Q: The target is a WXG100 family type VII secretion target from Actinomyces, possibly a single domain of it.

Target sequence: MSENPPPADSKDGKSDDGKVDNKKLIAINNILSTARTSQTNLRGWSPASGGSVETLKSGLDGIWDSPVAETLSAKMTAAVNSVDSDSGVMATIINDLGSAASQQELDPGKKVDPNEHSTEANWKIF

Starting minibinder sequence: VSLSDSVSPESRRLARDELRRLEDLGREWDRFRRRHAIPRDIFRAIGDLYRQLYDFVSRMVRAFD

Backbone model:
Amino acid sequence: MSENPPPADSKDGKSDDGKVDNKKLIAINNILSTARTSQTNLRGWSPASGGSVETLKSGLDGIWDSPVAETLSAKMTAAVNSVDSDSGVMATIINDLGSAASQQELDPGKKVDPNEHSTEANWKIF
Amino acid sequence: VSLSDSVSPESRRLARDELRRLEDLGREWDRFRRRHAIPRDIFRAIGDLYRQLYDFVSRMVRAFD
Repeated sequence: MSENPPPADSKDGKSDDGKVDNKKLIAINNILSTARTSQTNLRGWSPASGGSVETLKSGLDGIWDSPVAETLSAKMTAAVNSVDSDSGVMATIINDLGSAASQQELDPGKKVDPNEHSTEANWKIF
Repeated sequence: VSLSDSVSPESRRLARDELRRLEDLGREWDRFRRRHAIPRDIFRAIGDLYRQLYDFVSRMVRAFD
């Protein structure tokens, strides 16, 4: 009874003589996919897209016309811009993660020898 | 295991700085809604937007630490 589970990799299309998935690359791609989805969801709120921040501002003006509404709208607009502008947090992180994924695909690659690249082969993908 | 090696130190700092700004904004939002009556649909829209921003940034901070 050896309990080694190498057969699980054959269902992932992997039998390059003991190579397994680069799980670090998978973890990067999972987070990158999440970040890109978040970016798409926030496009409706971005002032550059003419989206939901403008709708929110109009809603405040029509019902709640006061300096408080202007201040709140300005603060929310600044937060969206800080996160979702071309040079904001989201774009910067997506670019870094994209570069990290490309680096892993180049070296050590999408499939790795688990004896030479045990860190990548055993990376946790939470 | 952290993805801290997969992003630049500047990106990690940027994410943590943005998280602190969003926590400050959350406190400002709480202060405003205690002082002012805000229509329910506006309250929900602002809350949803804030949650989307906060959830993204906090997830990145956790992934890089």

A: All structures and binding effects here are computed, not measured, and may be mistaken.

Q: Does S2N+E18A improve the binder's affinity for the target?

A: No, predicted affinity holds steady. Binder position 2, in the opening loop, only grazes target W123 as either serine or asparagine. In helix 1, E18 hydrogen-bonds to target S82 and rests against V83 and V89, while alanine makes no lasting contact. Those interactions seem dispensable, at least alongside S2N. The starting design remains the incumbent, the best so far.

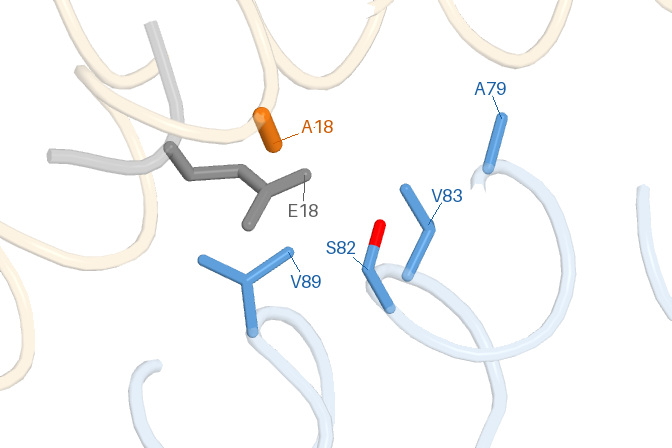
Close-up of E18A near target A79, S82, V83 and V89, with the old side chain gray, the new one orange and target residues blue. Only one of the repeated predictions is pictured each time, with dashes for its possible hydrogen bonds; only those that persist from model to model count as bonds in the text.

Q: Will the target be bound less tightly after V1H?

A: No, about equally tightly in the prediction. Histidine lies against target W123 just as valine does, so the ring appears to add little. Elsewhere, binder I38 loses touch with target W64. The swap is not kept.

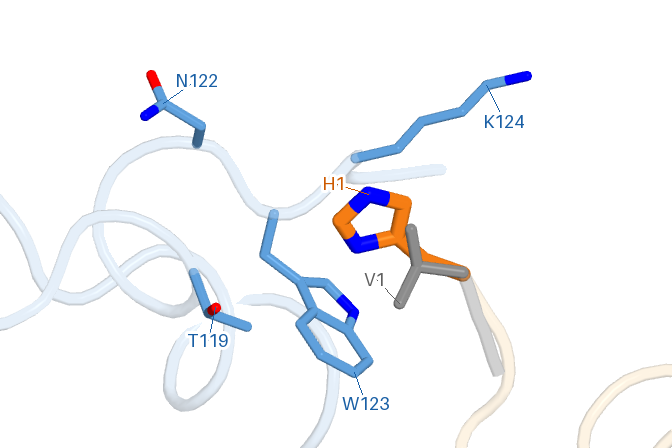
V1H beside target T119, N122, W123 and K124.

Q: Evaluate the effect of E28D+W29I on affinity.

A: Predicted affinity increases. In helix 1, the shorter aspartate keeps the salt bridge to target K75 and also packs against that lysine. Isoleucine only brushes target L72 and M76, whereas tryptophan leans on L72. A less bulky pair may let the helix settle more comfortably, but neither swap can be credited alone. Both enter the incumbent.

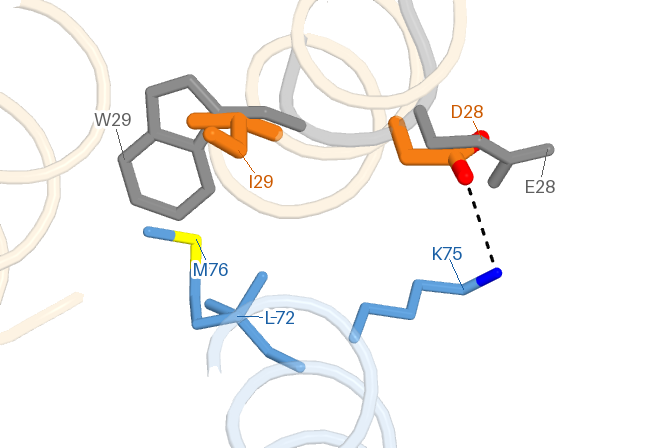
E28D+W29I with target L72, K75 and M76.

Q: Would you keep the P39Q variant or drop it?

A: Drop it; modelled binding suffers. Binder P39, in the loop between the helices, sits against target I63 and W64, and glutamine finds no stable contact. Proline probably offers both a nonpolar surface and a stiff turn, which a flexible polar residue cannot replace. Binder I29 gains contact with target M76, while binder L3 loses target I31.

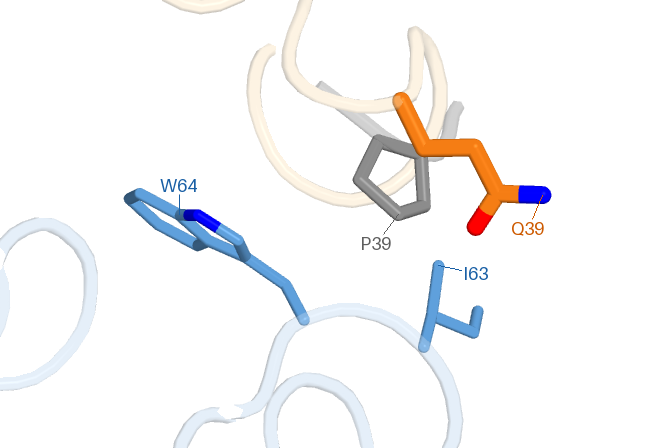
P39Q next to target I63 and W64.

Q: Does V1P improve affinity?

A: Yes, affinity is predicted to improve. In this comparison, valine touches target W123 and makes backbone hydrogen bonds with N122 and K124. Proline keeps the W123 contact and the K124 bond, gives up the N122 bond, and adds packing against target E120. Its compact, rigid ring may suit this loop near the end of the target chain. V1P joins the incumbent.

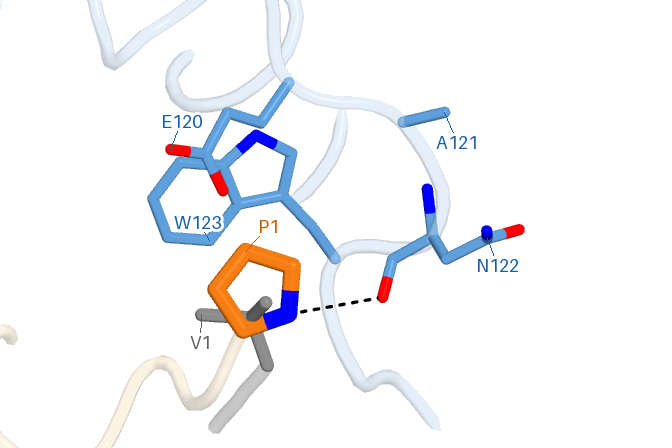
V1P among target E120, A121, N122 and W123.

Q: Will the target be bound less tightly after P39V+Y50S?

A: Yes, far less tightly by the prediction, and the binder cannot be placed on the target with confidence. In the incumbent, binder P39 rests on target W64, and Y50 in helix 2 just reaches target M76. Losing proline may loosen the turn, and losing tyrosine may weaken the binder's own packing, but the two effects cannot be separated. The pair is discarded.

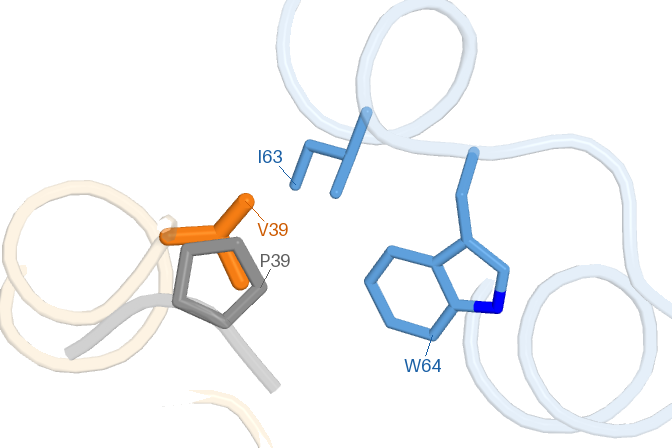
The P39V swap by target I63 and W64.

Q: What is the effect of L49E on affinity?

A: Computed affinity decreases. Binder L49, in helix 2, nestles among target W45, M76 and V80. Glutamate keeps those neighbors and adds a hydrogen bond to target S52, but that probably fails to repay the cost of putting a charge in such oily surroundings. Binder R62 also loses its backbone bond to target K124. Leucine stays.

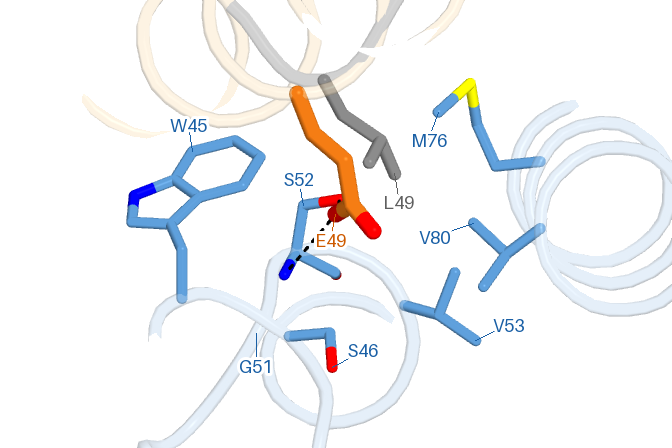
L49E surrounded by target W45, S46, G51, S52, V53, M76 and V80.

Q: Would you keep L49I or drop it?

A: Either way; predicted binding doesn't shift. Isoleucine still meets target W45 and M76, and trades V80 for L56. Taken with the glutamate result, this suggests that nonpolar character matters more here than exact shape. The incumbent is unchanged.

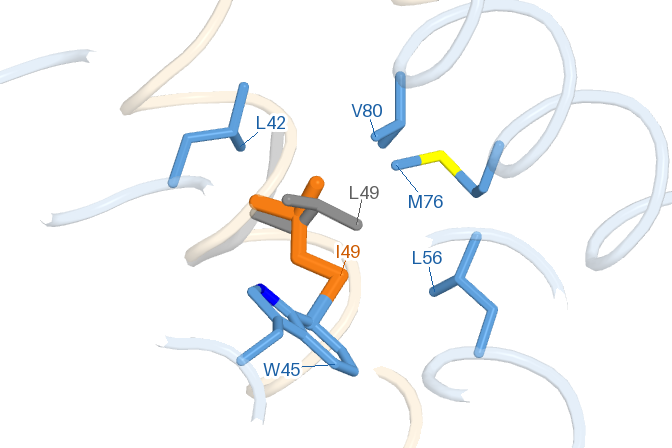
L49I with target L42, W45, L56, M76 and V80.

Q: Does A63I improve affinity?

A: Yes, modelled affinity improves. Near the end of helix 2, the binder's alanine hardly reaches target I31 and K124. Isoleucine packs against target I31, I125 and F126, apparently filling a hydrophobic gap between a target helix and the target's tail. Binder R59 also gains a hydrogen bond to the backbone of target I125. The swap is carried forward.

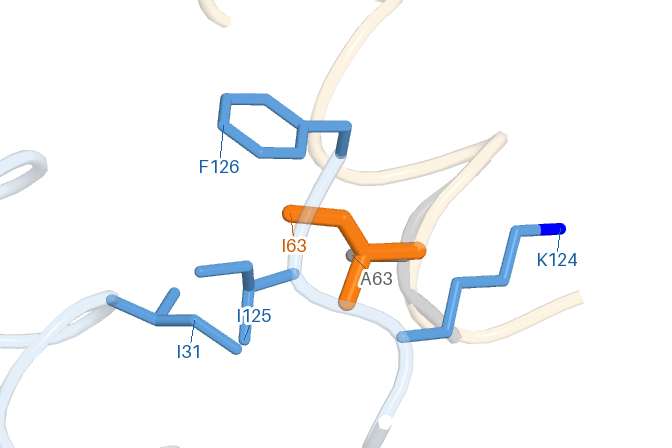
A63I near target I31, K124, I125 and F126.

Q: Will the target be bound less tightly after E18L?

A: Yes, the prediction is for much weaker binding. Leucine keeps the packing against target S82, V83 and V89 but cannot hydrogen-bond to S82. That loss is an incomplete explanation, since alanine also lacks the bond and is tolerated alongside S2N. Leucine's branched bulk may shift the binder: its R59 loses the bond to target I125, and other contacts rearrange along the interface. Glutamate stays.

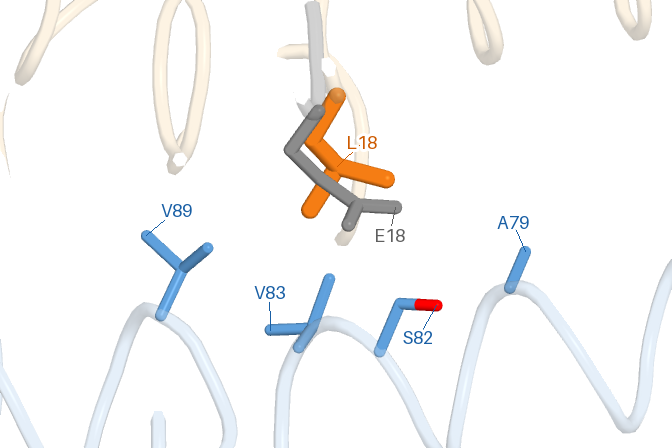
E18L facing target A79, S82, V83 and V89.

Q: Evaluate the effect of P1I on affinity.

A: Affinity is expected to decrease. Isoleucine retains the contact with target W123 but loses proline's packing on E120 and its backbone bond with K124. Valine, histidine and isoleucine all reach W123, so proline's advantage probably lies in how it seats the end of the chain. The incumbent keeps it.

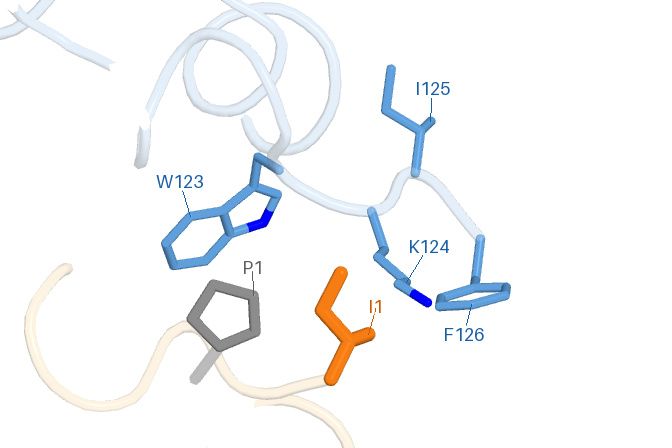
P1I with target W123, K124, I125 and F126, the old binder overlaid on the new pose.

Q: Would you keep the A45D variant or drop it?

A: Either way; computed binding stays about level. The binder's alanine, in helix 2, only skims target W45. Aspartate packs against target W45, P47 and A48 and hydrogen-bonds to the A48 backbone. The cost of stripping water from its charge may cancel the value of these added contacts. The swap is left out.

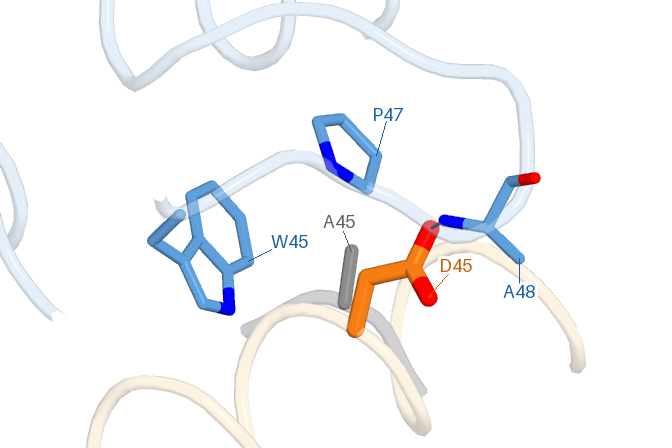
A45D alongside target W45, P47 and A48.

Q: Does V7K improve affinity?

A: No, predicted affinity drops sharply. Binder V7, in the opening loop, tucks against target D96 and L97. Lysine might look like a partner for D96, yet it leaves both residues and only grazes target I125. Binder S8 loses its backbone bond to target D96, and binder R59 its bond to I125. A small nonpolar side chain seems to anchor this loop, so valine stays.

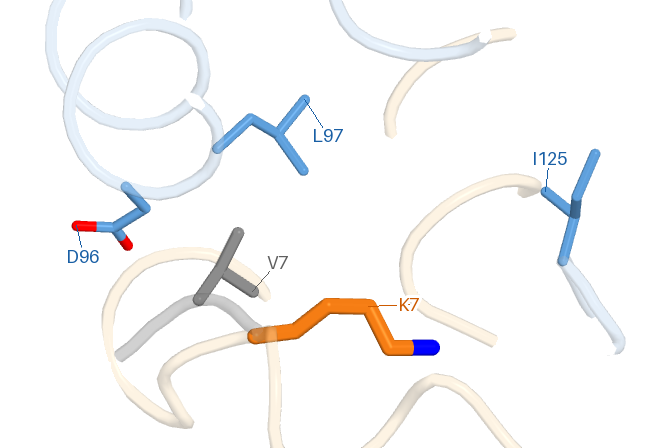
V7K near target D96, L97 and I125.

Q: Will the target be bound less tightly after L49I+Q52P?

A: No, about as tightly, according to the prediction. Binder I49 touches target V53 and M76, where leucine touches W45, S52, M76 and V80. Binder Q52 hydrogen-bonds to the backbone of target L42, and proline has no lasting contact. Proline usually strains a helix, so the even outcome is surprising, though a new bond from binder R59 to target T34 may compensate. Neither swap is adopted.

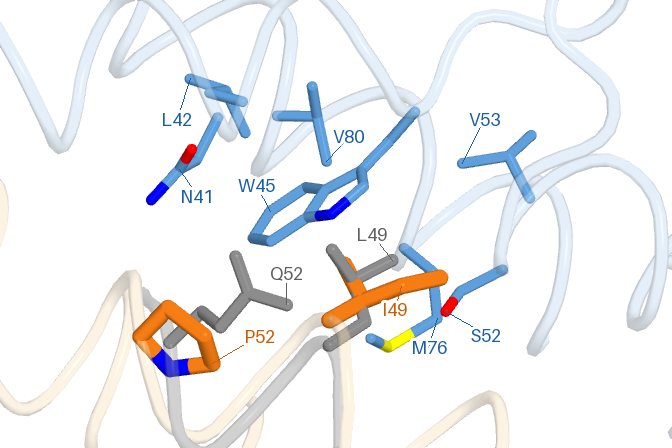
L49I+Q52P with target N41, L42, W45, S52, V53, M76 and V80.

Q: What is the effect of E18K+L49E on affinity?

A: Predicted affinity decreases greatly, and no reliable bound arrangement emerges. The swaps reverse the binder's charge beside target S82, V83 and V89 and put a charge against target W45, M76 and V80. L49E is unfavorable by itself, and E18K may compound the damage, though it is not tested alone. The incumbent stands.

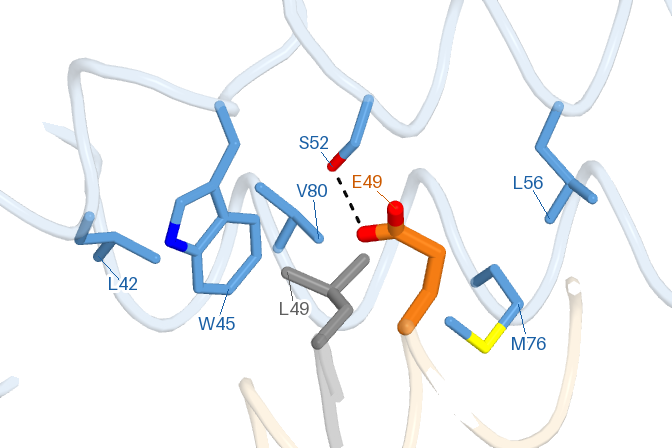
The L49E swap amid target L42, W45, S52, L56, M76 and V80.

Q: Would you keep I63S or drop it?

A: Drop it; modelled binding suffers badly. The binder's serine makes a backbone hydrogen bond with target I125 but gives up isoleucine's packing on I31, I125 and F126. Binder R59 and R62 also lose their bonds to the target's tail. As with alanine, a small side chain appears to leave the hydrophobic gap unfilled.

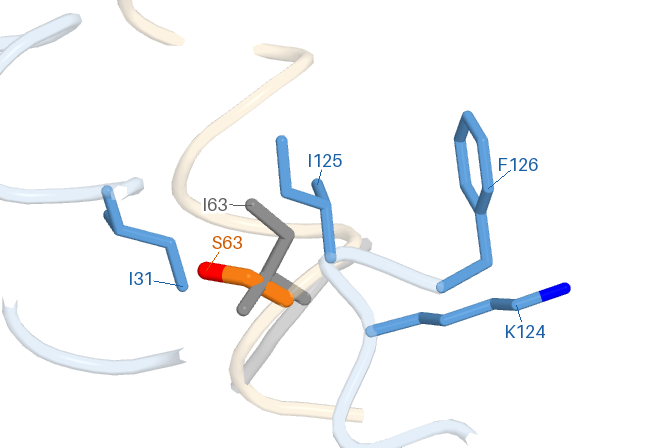
I63S beside target I31, K124, I125 and F126.

Q: Does Q52P+V61A improve affinity?

A: No, computed affinity falls steeply. Proline again removes the bond to target L42, while binder position 61 has no persistent target contact as valine or alanine. Far away, binder P1 loses its E120 contact and its backbone bond with target K124. Because Q52P is tolerated with L49I, the cause may be V61A or the combination, perhaps through a less stable helix 2, but the local contacts don't settle it. Both are set aside.

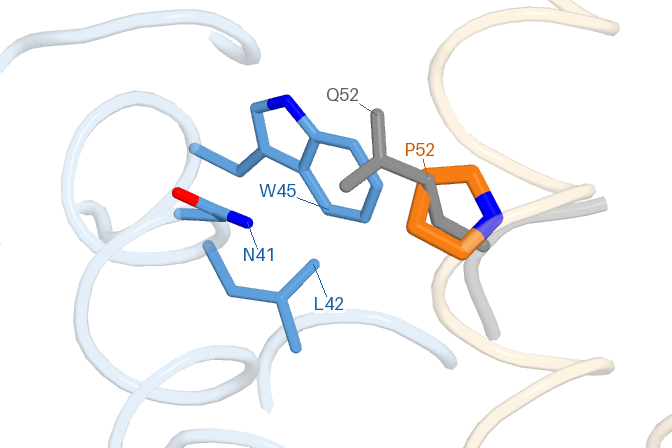
The Q52P swap by target N41, L42 and W45.

Q: Will the target be bound less tightly after R62K?

A: Yes, less tightly in the prediction. Binder R62, late in helix 2, lies against target F126 and bonds to K124 through its backbone. Lysine keeps the charge but holds neither contact, and binder F64 also loses target I31. Arginine's broad, flat tip may suit the aromatic ring better, so it stays.

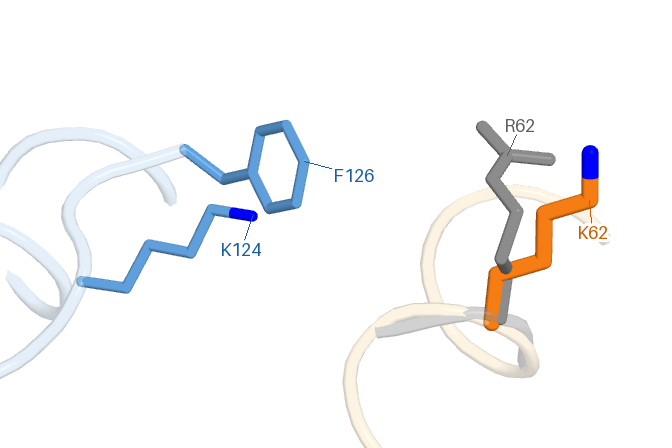
R62K with target K124 and F126.

Q: Which design is best overall?

A: The incumbent carrying V1P+E28D+W29I+A63I. It is predicted to bind far better than the starting design, and its interface is modelled with confidence.

Final sequence: PSLSDSVSPESRRLARDELRRLEDLGRDIDRFRRRHAIPRDIFRAIGDLYRQLYDFVSRMVRIFD

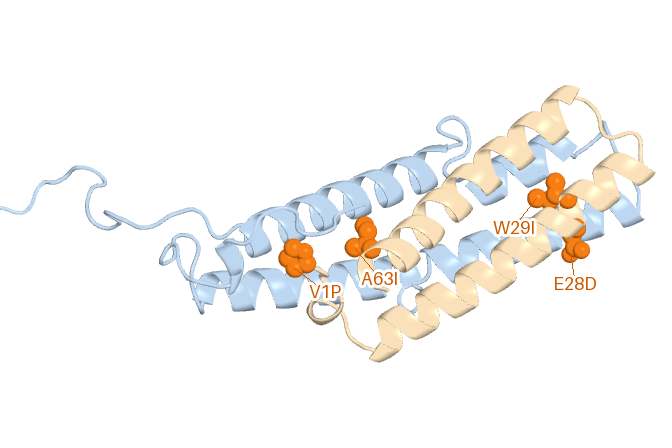
The whole final complex, with the target pale blue, the binder pale orange and the side chains that differ from the start as orange spheres.

Q: What does this target want from a binder?

A: The predictions favor a nonpolar face along helix 2, with both ends of the binder holding the target's tail. Binder position 49 takes leucine or isoleucine against target W45 and M76, and position 63 prefers a bulky hydrophobe against I31, I125 and F126. Binder I46, L53, F56, M60 and F64 complete that face, though no swap tests them. Arginine is favored at 62, beside target F126, and proline at 1, beside E120 and W123.

In the binder's loops, the predictions favor valine at 7 against target L97, with S8 and S11 bonding to target D96, and proline at 39 against W64. In helix 1, they favor D28 together with I29, keeping the salt bridge to target K75. Glutamate suits position 18, although alanine appears tolerable.

The swaps to avoid are those that put a charge at 7 or 49, leucine at 18, a small residue at 63 or lysine at 62, and those that remove either favored proline. Q52P+V61A also fares badly. An added hydrogen bond is no assurance of better predicted binding here, especially when it costs a good hydrophobic fit.